User: The target is a HEAT repeat domain-containing protein from Neisseriaceae: MTDKSKTEKLISSDDKQSVIDGILDMVFNSKAYEVPWISEKLMELSKNKDLDIAGLSLTCFGHLARLHSNIGDYDKVIPLLHSKQDDPELQGRAEDALEDISLFLSENH

The starting minibinder has 75 residues: ISEPGYERRILRVYNPDDPNDYLEFVIDSILLDTGKEWYWVLASRIVNGVRVWLSMVLVYTEEDAAQVVRDVINQ

Here is the predicted structure of the unmutated complex.
Amino acid sequence: MTDKSKTEKLISSDDKQSVIDGILDMVFNSKAYEVPWISEKLMELSKNKDLDIAGLSLTCFGHLARLHSNIGDYDKVIPLLHSKQDDPELQGRAEDALEDISLFLSENH
Amino acid sequence: ISEPGYERRILRVYNPDDPNDYLEFVIDSILLDTGKEWYWVLASRIVNGVRVWLSMVLVYTEEDAAQVVRDVINQ
């Protein structure tokens, strides 16, 4: 990510576009050592009432898997994604993320 | 998978001389309730099961997403 402090301000903003820009920056410009922190932020954002924000956060776990073969705390992330499979508005995003995780974290998982 | 405001498309382009060598494009299409669109294009090459990342590009039109795909294919 470009700057952790700037990213934290963006994802905490009341402005929807600012939050989305922050998510995209932290994931799109992610480094391997940043994945644990990014994963925690995505889990927090997945609880957002805005379905675009929550949905993007779920699909970004799949993108972390594709980029780094790492989604952070596996034992927290997988149950979270499974819990969203029961939500008709987020089910598809959760399933796509789980598919990516299955394909890209195949070793020892 | 297709939902309101979200769709994932996967395109694979195989080497005709080697089925274990192919390009893979994953295109996530996102339409916000404000009418804004994003296209997240991930391009990679898989050779004998080993993935090499080629491009990860966020674009804002379908034509630009299609151009990313064409540029990678024509390398």
């Amino acid at each position: 990510m470009t700057d952790k402090s700037k990213t934290e301000k963006l994802i905490s903003s009341d402005d929807k576009q600012s939050v989305i820009d922050g998510i995209l920056d932290m994931v799109f410009n992610s480094k391997a050592y940043e994945v644990p922190w990014i994963s925690e932020k995505l889990m927090e954002l997945s609880k957002n009432k805005d379905l675009d924000i929550a949905g993007l956060s779920l699909t970004c776990f799949g993108h972390l898997a594709r980029l780094h073969s790492n989604i952070g705390d596996y034992d927290k992330v997988i149950p979270l994604l499974h819990s969203k499979q029961d939500d008709p508005e987020l089910q598809g995003r959760a399933e796509d993320a789980l598919e990516d995780i299955s394909l890209f974290l195949s070793e020892n998982h | 998978i297709s939902e309101p405001g979200y769709e994932r498309r996967i395109l694979r382009v195989y080497n005709p001389d080697d089925p274990n060598d192919y390009l893979e494009f994953v295109i996530d299409s996102i339409l916000l309730d404000t009418g804004k669109e994003w296209y997240w294009v991930l391009a990679s090459r898989i050779v004998n099961g080993v993935r090499v990342w080629l491009s990860m590009v966020l674009v804002y039109t379908e034509e630009d997403a299609a151009q990313v795909v064409r540029d990678v294919i024509n390398q």

Where do they meet?

Reply: The binder lays its strands across the target's helices. The target offers a hydrophobic patch around Ile20, Leu24, Phe28 and Leu67, alongside His63 and Arg66, and an acidic stretch at Asp96 and Asp100. All structures and effects on binding here are computed, not measured. Each mutant is compared with the parent sequence, the best design so far.

User: Binder Arg8 forms salt bridges with target Asp96 and Asp100. What verdict would you give asparagine in its place?

Reply: Unfavourable; predicted binding goes down. The mutant cannot be placed reliably, perhaps because a short, neutral side chain cannot replace those charge pairs.

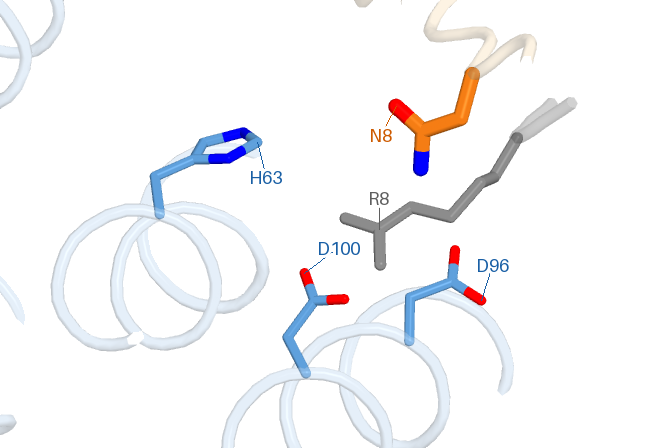
Asparagine (orange) in place of Arg8 (gray), with target His63, Asp96 and Asp100 in blue. Only one of the repeated predictions is pictured each time, with dashes for its possible hydrogen bonds; the description keeps to bonds found in a majority of the models.

User: Assume aspartate in place of Glu24, which pairs with target Arg66. Is binding predicted to drop?

Reply: No, it is predicted to stay level. The shorter acid hardly reaches Arg66, suggesting that this salt bridge contributes little.

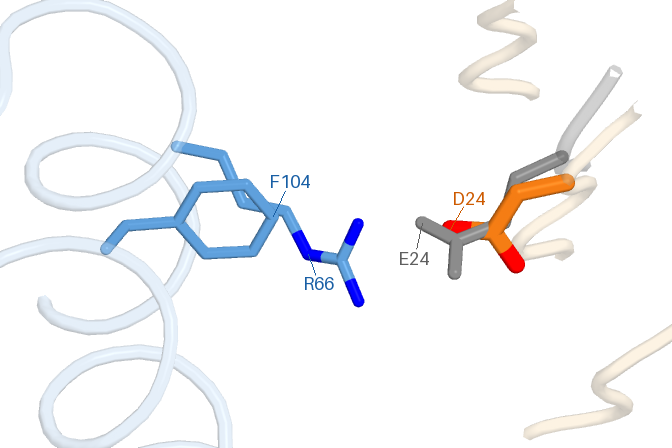
Aspartate in place of Glu24, with target Arg66 and Phe104.

User: Binder Trp40 rests against target Leu24, Leu56 and His63. What is the expected affinity change with phenylalanine in its place?

Reply: A predicted increase, so this becomes the parent sequence. Phe40 meets target Phe28, His63 and Arg66, while binder Asp28 gains a salt bridge to that arginine. A smaller hydrophobic side chain may let the sheet settle better.

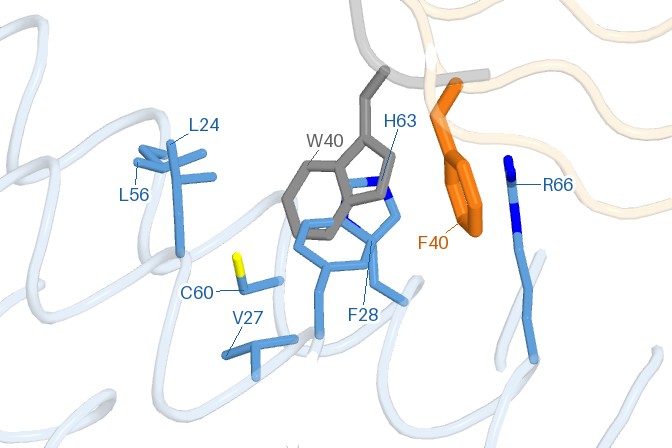
Phenylalanine in place of Trp40, with target Leu24, Phe28, His63 and Arg66.

User: How would you judge glycine in place of Met56, which now touches target Arg66 and Phe104?

Reply: Unfavourable; modelled binding falls. Glycine makes no lasting contact with the target, and its flexibility may also weaken the strand.

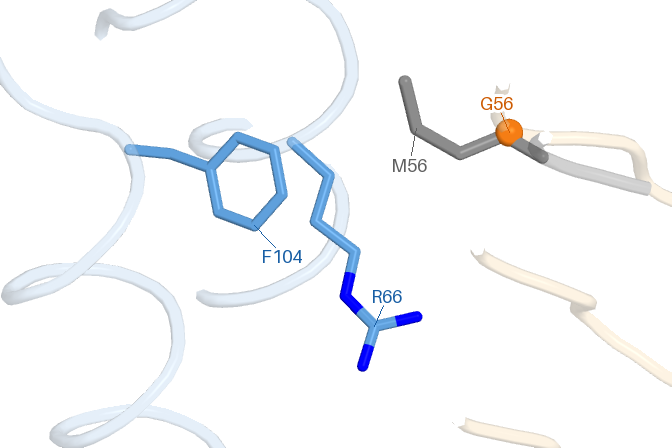
Glycine in place of Met56, with target Arg66 and Phe104.

User: Binder Asp28 pairs with target Arg66 but lies near target Asp96 and Asp100. With valine in its place, is binding predicted to drop?

Reply: Yes, it is predicted to drop sharply, and no dependable pose emerges. The acid's pairing with Arg66 may outweigh any repulsion from the nearby aspartates.

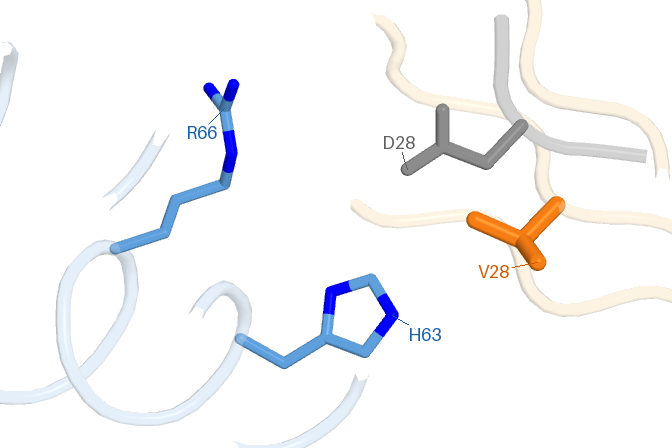
Valine in place of Asp28, with target His63 and Arg66.

User: What change is expected from glutamate in place of Arg8, whose salt bridges now reach target Asp96, Glu99 and Asp100?

Reply: A large decrease in predicted affinity. The pose is uncertain, but an acid facing this acidic cluster probably turns attraction into repulsion.

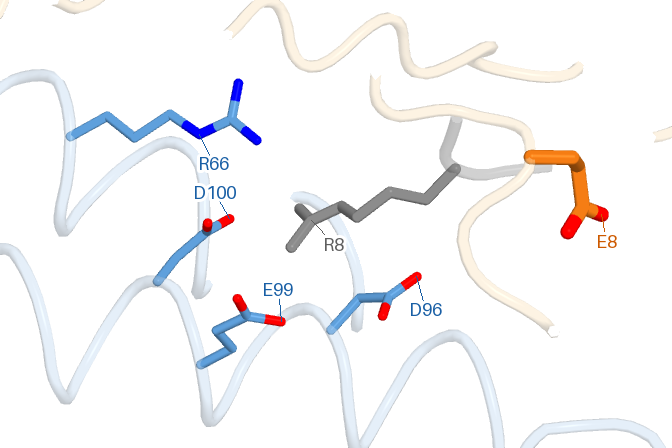
Glutamate in place of Arg8, overlaid on the parent's pose, with target Asp96, Glu99 and Asp100.

User: What is your verdict on tyrosine in place of Gly5, a loop residue that grazes target Arg93?

Reply: Neutral; predicted binding is flat. The binder shifts, bringing its Pro4 against target Lys16 and Ile20, but the tyrosine finds no consistent partner.

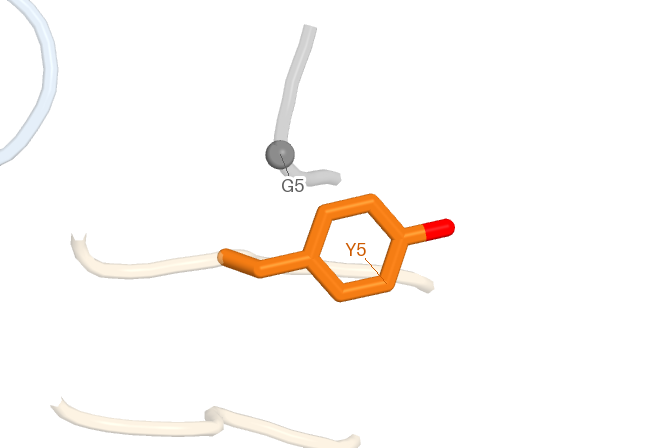
Tyrosine in place of Gly5, with no target residue near enough to draw.

User: Assume phenylalanine in place of Leu32, which contacts target Ile20 and Asp52. Is binding predicted to drop?

Reply: No, it is predicted to hold. The ring keeps Ile20 and trades Asp52 for target Leu24, apparently an even exchange.

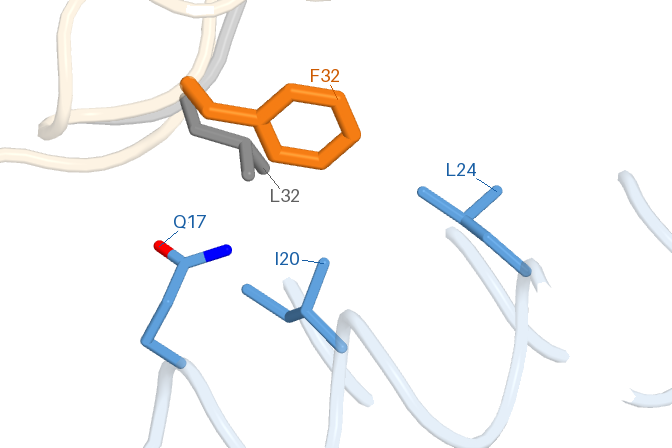
Phenylalanine in place of Leu32, with the old binder overlaid on the new pose beside target Gln17, Ile20 and Leu24.

User: Binder Trp38 lies on target Ile20, Leu24 and Leu56. What is expected with tyrosine in its place?

Reply: A large increase in predicted affinity, and the swap is carried forward. Tyr38 keeps Ile20 and Leu24 and hydrogen-bonds to target Gln17. The smaller ring plausibly fits this helix better.

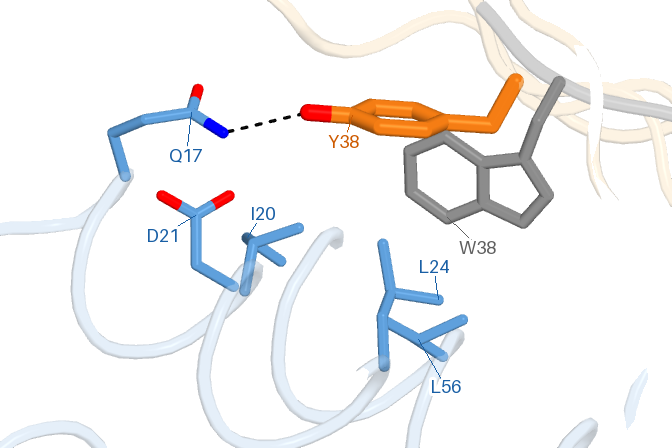
Tyrosine in place of Trp38, with target Gln17, Ile20 and Leu24.

User: What verdict would you give phenylalanine in place of Trp53, which leans on target Phe104?

Reply: Very favourable; predicted binding rises greatly, making this the parent sequence. Phe53 only brushes target Arg66 and Phe104, so the contacts do not explain the gain.

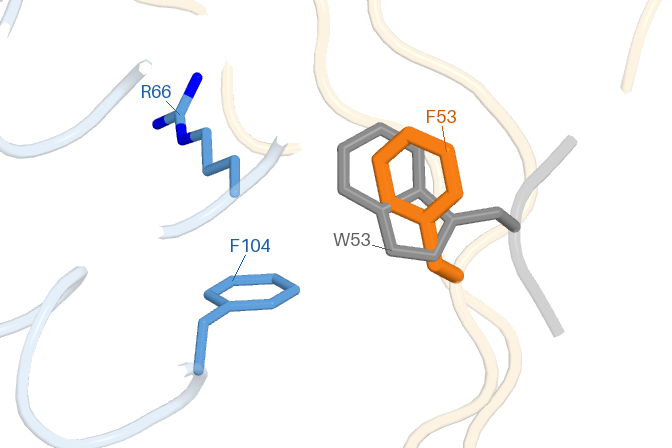
Phenylalanine in place of Trp53, with target Arg66 and Phe104.

User: Binder Tyr6 touches target Arg93 and hydrogen-bonds to target Asp96. With histidine in its place, is binding predicted to drop?

Reply: No, it is predicted to stay level. His6 retains only Arg93, so the hydrogen bond seems dispensable. The parent sequence keeps tyrosine.

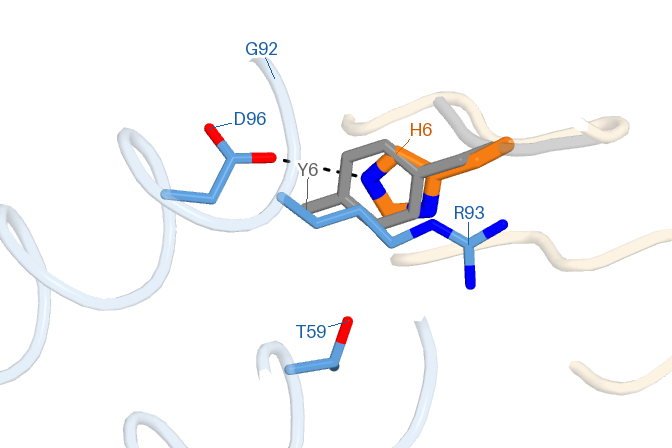
Histidine in place of Tyr6, with target Arg93 and Asp96.

User: Take alanine in place of Leu42 together with leucine in place of Met56. Leu42 touches target Arg66 and Phe104, and Met56 touches target Phe28, His63, Arg66 and Leu67. What change is expected?

Reply: An increase in computed affinity, and both swaps are kept. Ala42 retains Arg66, the new leucine retains Phe28, His63 and Leu67, and binder Phe40 gains target Thr59. Shorter side chains may allow a closer fit, though neither swap can be credited alone.

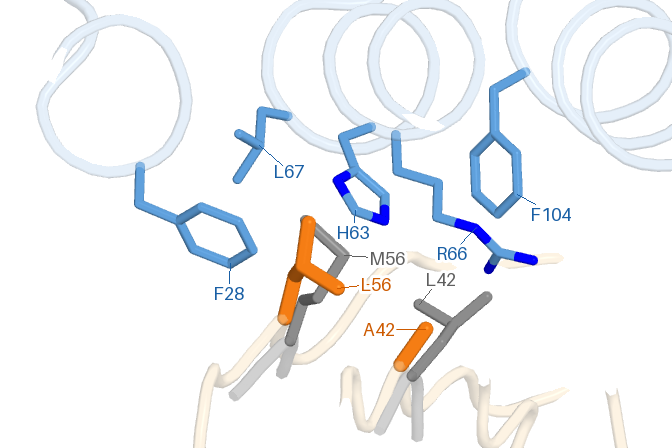
Alanine in place of Leu42 and leucine in place of Met56, with target Phe28, His63, Arg66 and Leu67.

User: How would you judge tyrosine in place of Arg8 plus histidine in place of Leu32? The arginine pairs with target Asp96 and Asp100, and the leucine meets target Ile20 and Asp52.

Reply: Unfavourable; predicted binding goes down. Tyr8 touches Asp96 and hydrogen-bonds to Asp100, while His32 keeps leucine's partners. Losing the positive charge is a likely cause, given the other Arg8 mutants, but the two swaps are not separated.

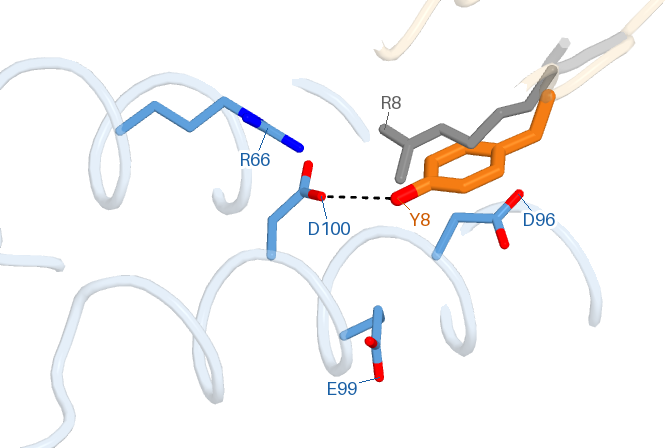
Tyrosine in place of Arg8, with target Asp96, Glu99 and Asp100.

User: Assume phenylalanine in place of Tyr38, which hydrogen-bonds to target Gln17 and covers target Ile20 and Leu24. Is binding predicted to drop?

Reply: No, it is predicted to hold steady. Phe38 loses the hydrogen bond, keeps the packing and adds target Leu56. Ring size therefore seems to matter more than the hydroxyl.

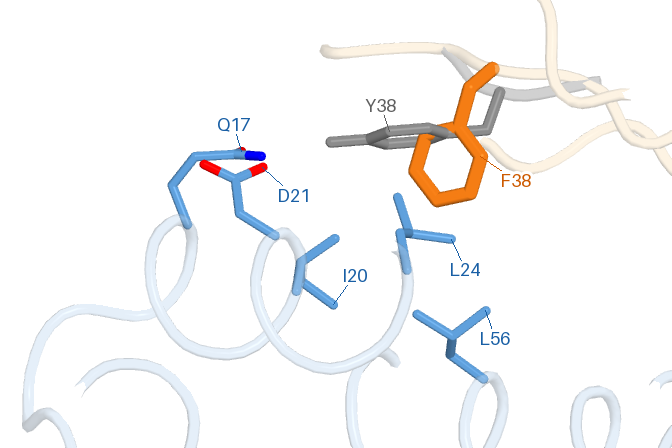
Phenylalanine in place of Tyr38, with target Gln17, Ile20, Leu24 and Leu56.

User: In the current parent sequence, Tyr6 still contacts target Arg93 and Asp96. What affinity change is expected from histidine in its place here?

Reply: None to speak of is predicted. His6 again keeps just Arg93, suggesting the same tolerance in this background.

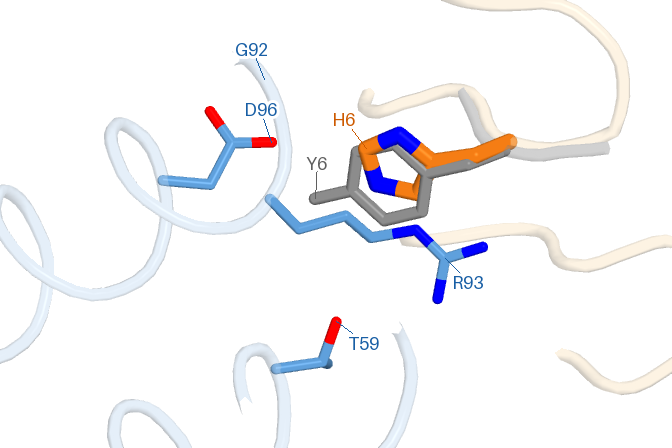
Histidine in place of Tyr6, with target Thr59, Gly92, Arg93 and Asp96.

User: What is your verdict on isoleucine in place of Phe40, which now spans target Leu24, Phe28, Leu56, Thr59 and His63?

Reply: Neutral; modelled binding is flat. Ile40 keeps Phe28 and His63, and binder Asp28 gains a hydrogen bond to that histidine. A hydrophobic side chain smaller than tryptophan appears sufficient, aromatic or not.

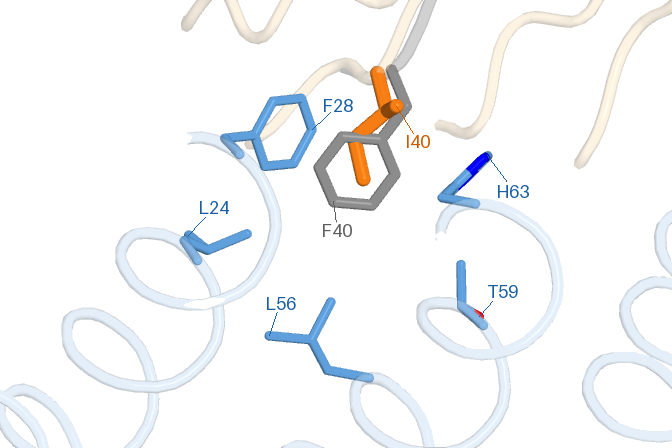
Isoleucine in place of Phe40, with target Leu24, Phe28 and His63.

User: Binder Glu3 hydrogen-bonds to the target backbone at Gly92 and Arg93 and forms a salt bridge with the latter. With glutamine in its place, is binding predicted to drop?

Reply: No, it is predicted to stay level. Gln3 keeps those backbone bonds and also bonds to the backbone of target Pro88, perhaps offsetting the lost charge pair.

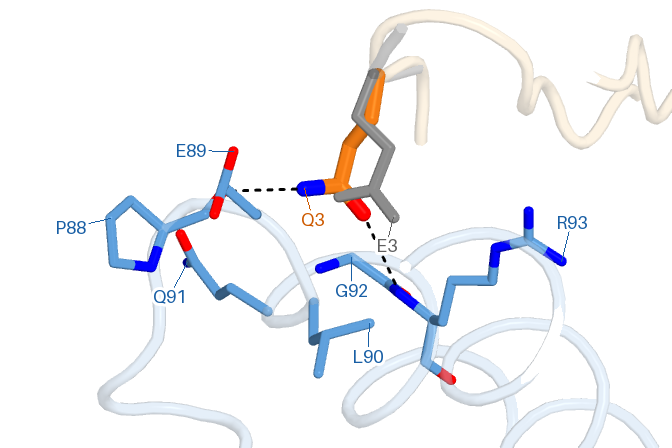
Glutamine in place of Glu3, with target Pro88, Gly92 and Arg93.

User: Which design ranks highest overall?

Reply: The one carrying Tyr38, Phe40, Ala42, Phe53 and Leu56: ISEPGYERRILRVYNPDDPNDYLEFVIDSILLDTGKEYYFVAASRIVNGVRVFLSLVLVYTEEDAAQVVRDVINQ

Its predicted binding is far better than the starting design's, and its interface is modelled with confidence.

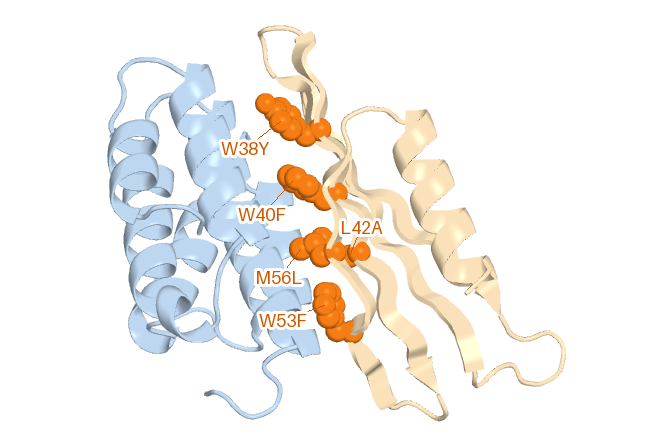
The whole final complex, with the target pale blue, the binder pale orange and side chains that differ from the start as orange spheres.

User: What does this target want from a binder?

Reply: The predictions favour moderately sized hydrophobic side chains over tryptophan. That means tyrosine or phenylalanine at binder position 38 against target Ile20 and Leu24, phenylalanine or isoleucine at 40 against target Phe28 and His63, and phenylalanine at 53 near target Phe104. Alanine at 42 and leucine at 56 are favoured as a pair.

They also favour keeping binder Arg8 opposite target Asp96 and Asp100, and binder Asp28 near target His63 and Arg66. Binder positions 3, 5, 6, 24 and 32 tolerate the single swaps tried. The changes they count against are glycine at 56, a neutral residue at 8 and, above all, an acid at 8 or valine at 28.